# Fitting an antibody to a DUF192 protein

A phenylalanine on one strand of the target meets a cluster of side chains from the antibody's light chain. It belongs to a DUF192 domain-containing protein from Rhodobacterales, and the binder is an antibody Fv.

Target sequence: MSLKGDWGQADFSVEIADEPDERSLGLMNRPEMPQQAGMLFIYERPQSVSFWMRNTLIPLDMIFIDEDGQVQKVHENAVPLDETPIFGGADILAVLEINGGLASKLGIAEGTLVRHQDLPQDSAAWACE

Starting Fv: VH: QVQLQESGPGLVKPSETLSLTCTVSGFSDGGLPYHWVRQAPGKGLEWLGVIYADGDTRYNTPFTSRLTISVDTSKNQFSLKLSSVTAADTAVYYCARSDQIFVDHWGQGTLVTVSS VL: EIVLTQSPDFQSVTPKEKVTITCRASQSVDMFLHWYQQKPDQSPKLLIKHASYQNSGIPSRFSGSGSGTDFTLTINSLEAEDAATYYCQQLLSPSRTFGQGTKLEIK

Here is the predicted structure of the unmutated complex.
Amino acid sequence: MSLKGDWGQADFSVEIADEPDERSLGLMNRPEMPQQAGMLFIYERPQSVSFWMRNTLIPLDMIFIDEDGQVQKVHENAVPLDETPIFGGADILAVLEINGGLASKLGIAEGTLVRHQDLPQDSAAWACE
Amino acid sequence: QVQLQESGPGLVKPSETLSLTCTVSGFSDGGLPYHWVRQAPGKGLEWLGVIYADGDTRYNTPFTSRLTISVDTSKNQFSLKLSSVTAADTAVYYCARSDQIFVDHWGQGTLVTVSS
Amino acid sequence: EIVLTQSPDFQSVTPKEKVTITCRASQSVDMFLHWYQQKPDQSPKLLIKHASYQNSGIPSRFSGSGSGTDFTLTINSLEAEDAATYYCQQLLSPSRTFGQGTKLEIK
């Protein structure tokens, strides 16, 4: 999975959560995650989404992505174990979770383009080749 | 494509345990979180509780001493047990699915009557 | 515990009119409020999520607004099929409480 913007480009090795039970489980109970790893949550259609940190042991950055592969919102350093919901936005197709603080370090922000084979390619702002 | 179907006895005697099963089709194993909601005849919706993928539960406060929700992921089923029932527990019982936070799919509901 | 109070409890309505239903929370629920429709002898159906976002397949005449403690469901041009009971539900607290319901009947 690749991200690019005015800040440069970054690549992550992601696990996919594209079914309701996988999305509900997410990264729960994991004591660590490699810095180049992440989880890509994919919904069946664009919708308003919210996330939380229930049973999530490490801080995460949550990157909310529309159907065109554009980042709409970045929520940095979500607090471990916090069950308070985090609203990700309307018309969200996918969410990337990475280690907390990486988005700021890399400069990942709204308008960043995202590329992954499991995202829609026909409407993609940055399609796979 | 997703279907939730409640099953269990339609009649339960007072002081006994009400036991219901929800069968889920169209999902992979688990399909969690799942909720139970009930509605007494002519009354509003009452949230009973939820079970998450890891087996953790949250119960509505009035039910914490009587309610057990459990899951069998190998059968794509989850169940409700409500102990020490009275006529006040007569209701339509719904099972429902949520993604993480909001309920977006409901079963048809099953009427349970508590009567001697 | 977060208590949701809907207003009115009951309303007799005329087709093609604008109908407004309110939900007041005892403490802030931010935007974590949903609206459901329940027709007689049917399961509830999700209309509006996160206070103002229509669920998939919901007619455009249904809209939601508000945040914090005061929320409104609006039906802009009522149709006869909209005769139902409407519930708000808060999702901030684990208890997932519902409002008491608002029943709409056609005159």

All structures and binding effects here are computed, so however plausible they look, they remain unmeasured predictions. Binder residues carry H: or L: for the heavy or light chain and are numbered sequentially along each; target residues have no prefix. Each step starts from the working design, the best so far, and is compared with it.

## The heavy chain's third loop

Step 1 makes the replacement H:D99T in CDR-H3, where the aspartate only grazes Y43 and Q47. Predicted binding is severely impaired. The variant cannot be placed reliably on the target, which the aspartate's faint contacts do not explain. H:D99 stays.

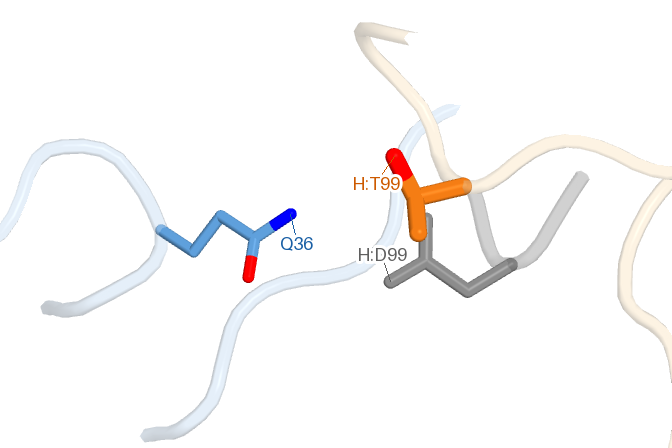
H:D99T near target Q36, with the old binder laid onto the new pose, the old side chain gray, the new one orange and the target blue. Here and below, any dashes link polar atoms that lie close in one sampled model; only those that persist from model to model count as bonds in the text.

Step 2, H:Q100I, replaces the adjacent glutamine, which brushes S50 and F51. The computed change in binding is an increase. Isoleucine rests against F51 and W52, probably because a branched hydrocarbon suits these aromatic rings better than an amide does. H:Q100I joins the working design.

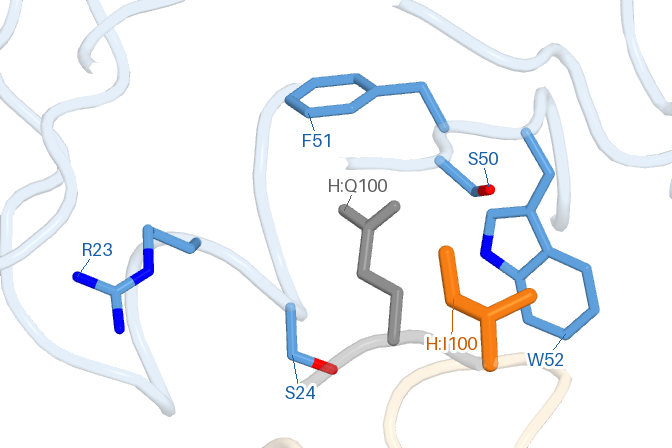
H:Q100I with target R23, S24, S50, F51 and W52.

## The light chain around S48 and F87

Step 3 tries L:Y53L in CDR-L2, where the tyrosine lies against S48, F87 and A90. Modelled binding goes down. Leucine keeps only F87, and the L:K49 hydrogen bond to Q47 disappears, as do the contacts of L:H50 with V49 and H:L32 with S24. The tyrosine may help seat the wider interface, and it is retained.

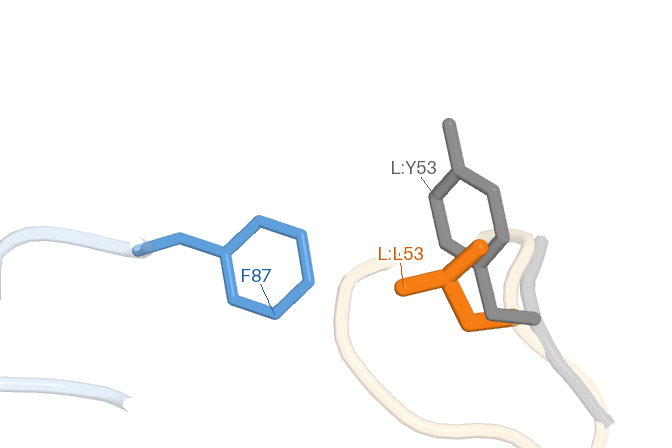
L:Y53L beside target F87, with the old binder laid onto the new pose.

Step 4, L:K49L, replaces a framework lysine that hydrogen-bonds to Q47. The predicted effect is strongly unfavorable, and no dependable complex emerges. Leucine's side chain cannot donate that bond, a likely part of the cost. The lysine stays.

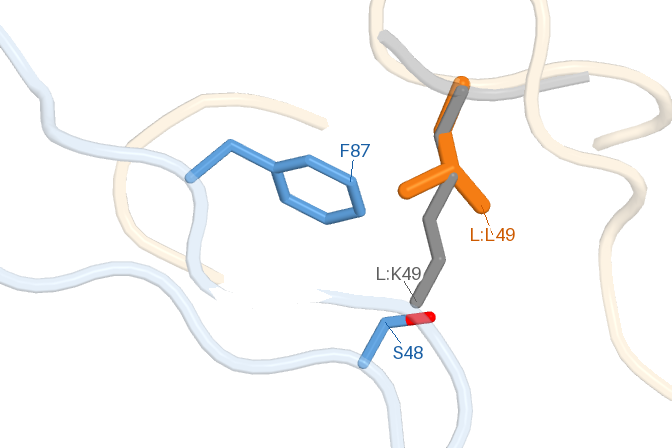
L:K49L with target S48 and F87, the old binder overlaid on the new pose.

Step 5, L:Y53N, returns to the tyrosine covering S48, F87 and A90. The modelled complex is about as tight as before. Asparagine gives up F87 but lies against S48, hydrogen-bonding to its side chain and to the backbones of S48 and A90. These bonds may offset the missing ring and a lost bond between the H:G31 backbone and S24. The working design is unchanged.

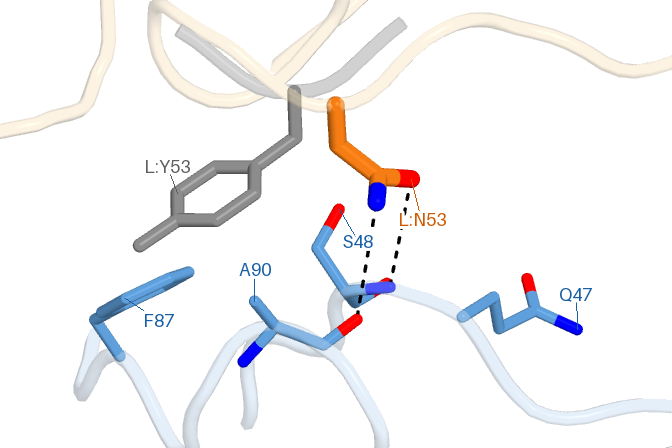
L:Y53N with target Q47, S48, F87 and A90.

Step 6 makes L:M31D in CDR-L1, where methionine leans on F87. Binding is predicted to be greatly impaired, and the antibody's placement becomes uncertain. A carboxylate is costly to strip of water and is probably a poor partner for the phenyl ring. Methionine is kept.

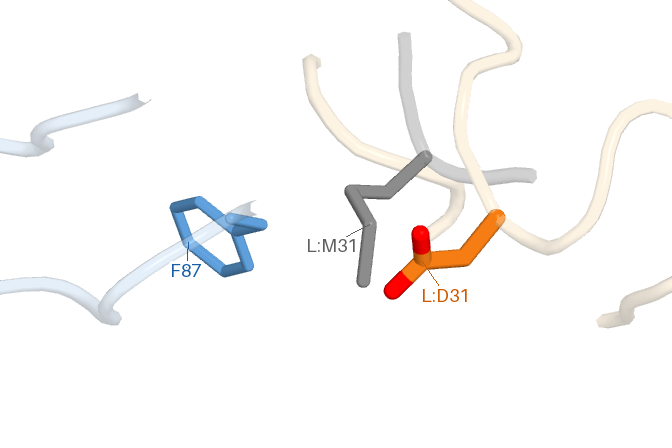
L:M31D beside target F87.

Step 7, L:F32M, replaces a ring that contacts P85 and F87. The prediction is a decrease in binding. Methionine reaches the same residues, so the contacts alone do not explain it; perhaps a flexible chain fits less snugly than a flat ring. Phenylalanine stays.

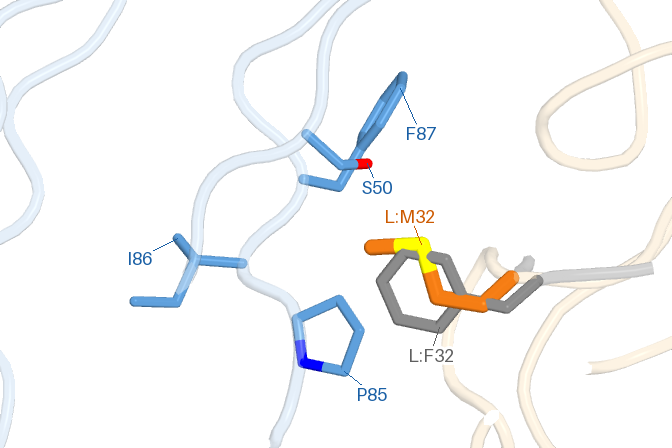
L:F32M with target S50, P85, I86 and F87.

Step 8 tries L:H50T in CDR-L2. The histidine hydrogen-bonds to S48 and S50 while nestling against S48, V49 and F87. Computed binding falls sharply. Threonine retains only F87, and L:K49 loses its bond to Q47, although H:I100 gains contact with P85. Threonine seems too short to serve both the serines and the ring, and is dropped.

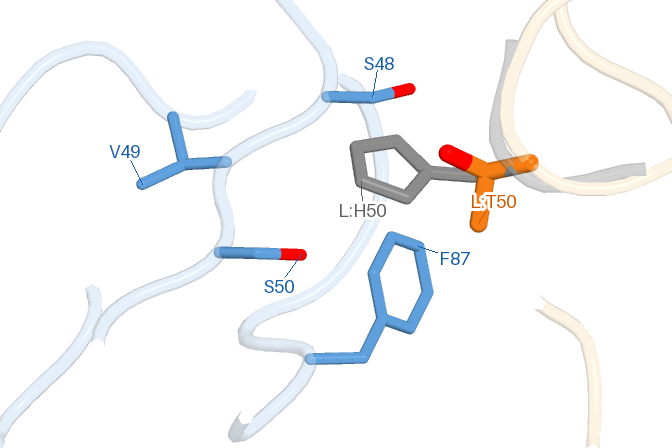
L:H50T with target S48, V49, S50 and F87.

Step 9, L:Y53I, again replaces the tyrosine beside S48, F87 and A90. The expected effect on binding is unfavorable. Isoleucine keeps those partners, yet the same contacts elsewhere vanish as with leucine, including the L:K49 bond to Q47. Aliphatic side chains here appear to unsettle the surrounding fit, so tyrosine remains.

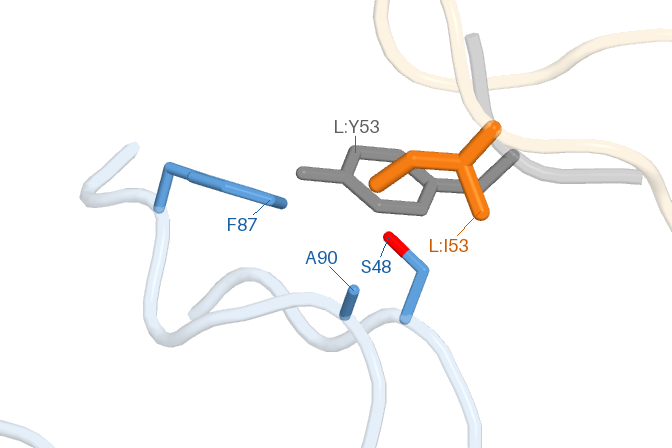
L:Y53I with target S48, F87 and A90.

Step 10, L:H50K, puts lysine in place of the histidine that engages S48, V49, S50 and F87. The complex is predicted to be much looser, with no trustworthy arrangement. Lysine offers length and hydrogen-bond donors, which suggests that histidine's compact ring matters too. Histidine is retained.

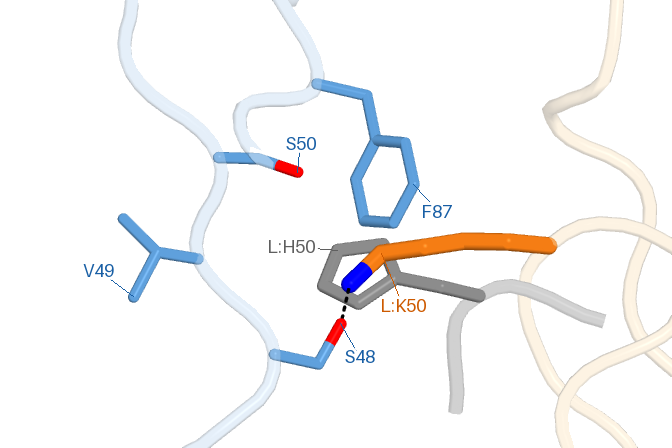
L:H50K with target S48, V49, S50 and F87.

Step 11 combines H:G31N+L:F32M+L:H50I. The CDR-H1 glycine bonds to S24 through its backbone, the phenylalanine covers P85 and F87, and the histidine engages S48, V49, S50 and F87. Modelled binding is badly impaired, and no reliable contacts can be read. L:F32M is already costly alone and isoleucine lacks histidine's polar atoms, but the shares of the loss cannot be separated. None is kept.

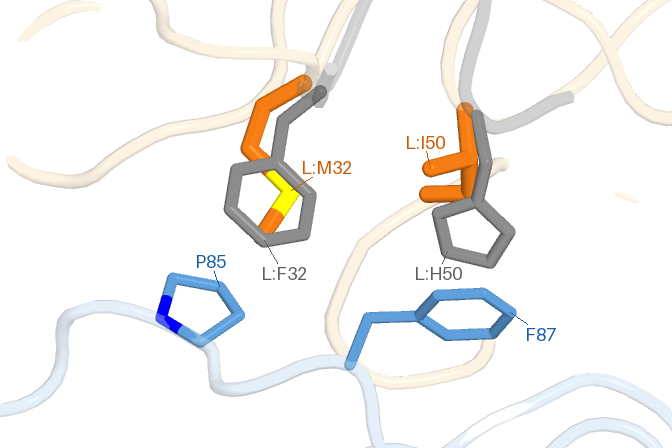
L:H50I and L:F32M with target P85 and F87, the old binder overlaid on the new pose.

Step 12, L:F32V, puts valine where the ring meets P85 and F87. The computed change is a large decrease in binding, leaving the complex poorly defined. Together with the milder loss for methionine, this suggests that the position needs reach and a broad surface. Phenylalanine stays.

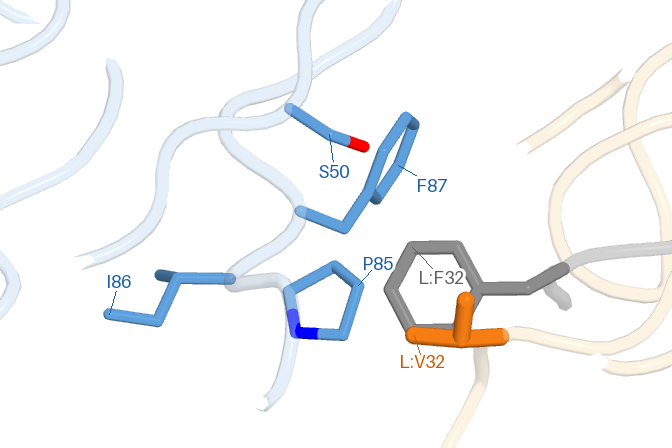
L:F32V with target S50, P85, I86 and F87.

## The P20 helix and the R54 loop

Step 13 makes H:D99E, at an aspartate with no consistent target contact in the working design. Predicted binding goes up. Glutamate contacts P20 and R23 and forms a salt bridge with R23, while the H:G31 bond to S24 is lost. The extra methylene probably brings the charge within reach of the arginine. H:D99E is carried forward.

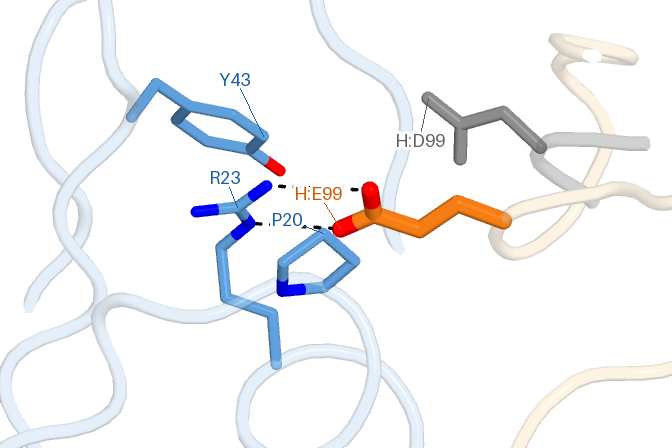
H:D99E with target P20, R23 and Y43.

Step 14 combines H:Y52H+H:D56G+L:R96F. In CDR-H2, the tyrosine lies against W52 and R54 and the aspartate forms a salt bridge with R54; the CDR-L3 arginine only skims W52. The modelled effect is strongly unfavorable. Histidine keeps the tyrosine's partners, glycine scarcely reaches R54, and phenylalanine makes no lasting contact. The H:G31 bond returns, but heavy-chain packing against D21, R23 and S50 is lost. The missing R54 salt bridge is a plausible cause, though it is not tested alone. All are discarded.

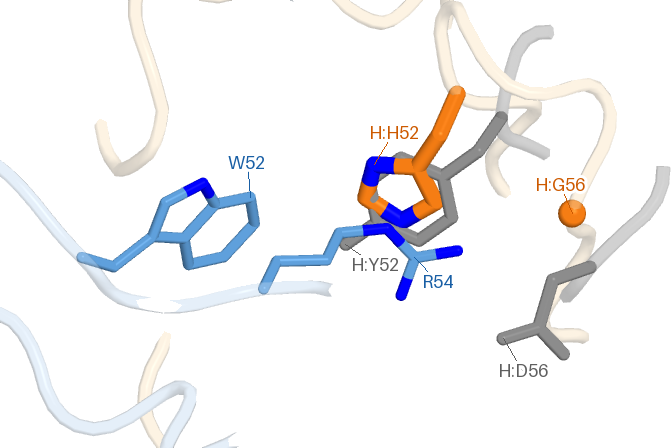
H:Y52H and H:D56G with target W52 and R54.

Step 15, H:G31D, replaces a glycine that now lightly touches S24. The complex is expected to be looser than with the working design. The new carboxylate sits near D21, and the like charges probably repel. Glycine stays.

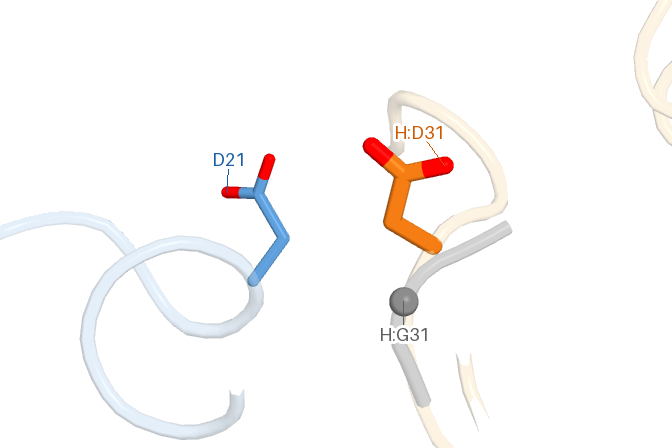
H:G31D beside target D21.

## The flanks of the site

Step 16 tries L:Y53D at the tyrosine over S48, F87 and A90. Predicted binding is impaired. Aspartate rests against S48 and hydrogen-bonds to its side chain and backbone, but lacks asparagine's bond to A90, so it may compensate less for the ring. L:K49 also comes near the like-charged R45, and packing is lost from H:L32 to P20 and D21 and from H:E99 to R23. The working design is unchanged.

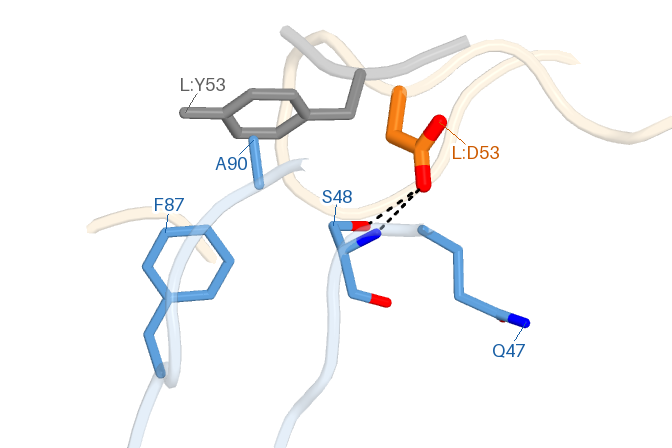
L:Y53D with target Q47, S48, F87 and A90.

Step 17 combines H:L32F+L:Y53D+L:L91F. The CDR-H1 leucine contacts P20 and D21, the tyrosine covers S48, F87 and A90, and the CDR-L3 leucine grazes P85. The computed change in binding is an increase. H:F32 lies against P20 and S24, and the H:G31 backbone regains S24. L:D53 again bonds to S48, while L:F91 has no stable target partner. H:R58 moves clear of the like-charged R54, although L:K49 nears R45 and H:E99 loses both its packing and its salt bridge with R23. Since L:Y53D alone is unfavorable, the gain presumably depends on one or both phenylalanines, but neither is tested separately. All three replacements are kept.

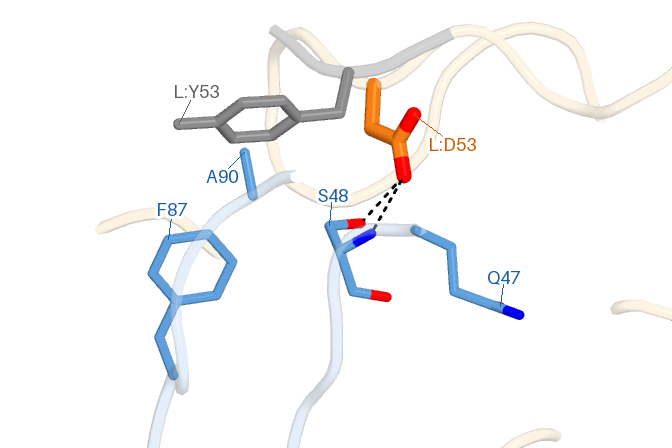
L:Y53D in the combined variant, with target Q47, S48, F87 and A90.

## The whole interface

The best design is H:L32F+H:D99E+H:Q100I+L:Y53D+L:L91F. It is predicted to bind far better than the starting Fv, and its interface is modelled with confidence.

Final Fv: VH: QVQLQESGPGLVKPSETLSLTCTVSGFSDGGFPYHWVRQAPGKGLEWLGVIYADGDTRYNTPFTSRLTISVDTSKNQFSLKLSSVTAADTAVYYCARSEIIFVDHWGQGTLVTVSS VL: EIVLTQSPDFQSVTPKEKVTITCRASQSVDMFLHWYQQKPDQSPKLLIKHASDQNSGIPSRFSGSGSGTDFTLTINSLEAEDAATYYCQQFLSPSRTFGQGTKLEIK

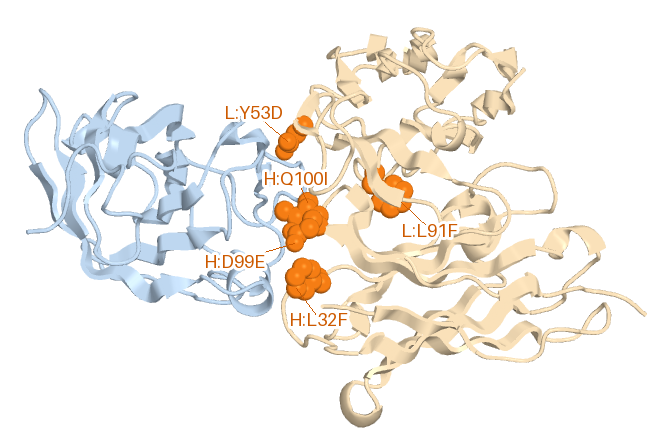
The final complex, with the target pale blue, the binder pale orange and side chains that differ from the start as orange spheres.

The predictions favor nonpolar cover for the target's rings: methionine at L:31 and phenylalanine at L:32 around F87 and P85, and isoleucine at H:100 against F51 and W52. Beside these, they favor hydrogen bonds from histidine at L:50 to S48 and S50, and from lysine at L:49 to Q47. L:53 does best with tyrosine or asparagine among the single changes, with aspartate accepted only in combination.

On the heavy chain, glutamate is favored at H:99, although its salt bridge does not persist. The best model also keeps H:Y52 and H:D56 against R54 and places H:F32 on the helix, with their individual contributions unresolved. The predictions argue against acids facing F87 or D21, threonine at H:99, aliphatic replacements at L:49 or L:53, and giving up the rings at L:32 and L:50.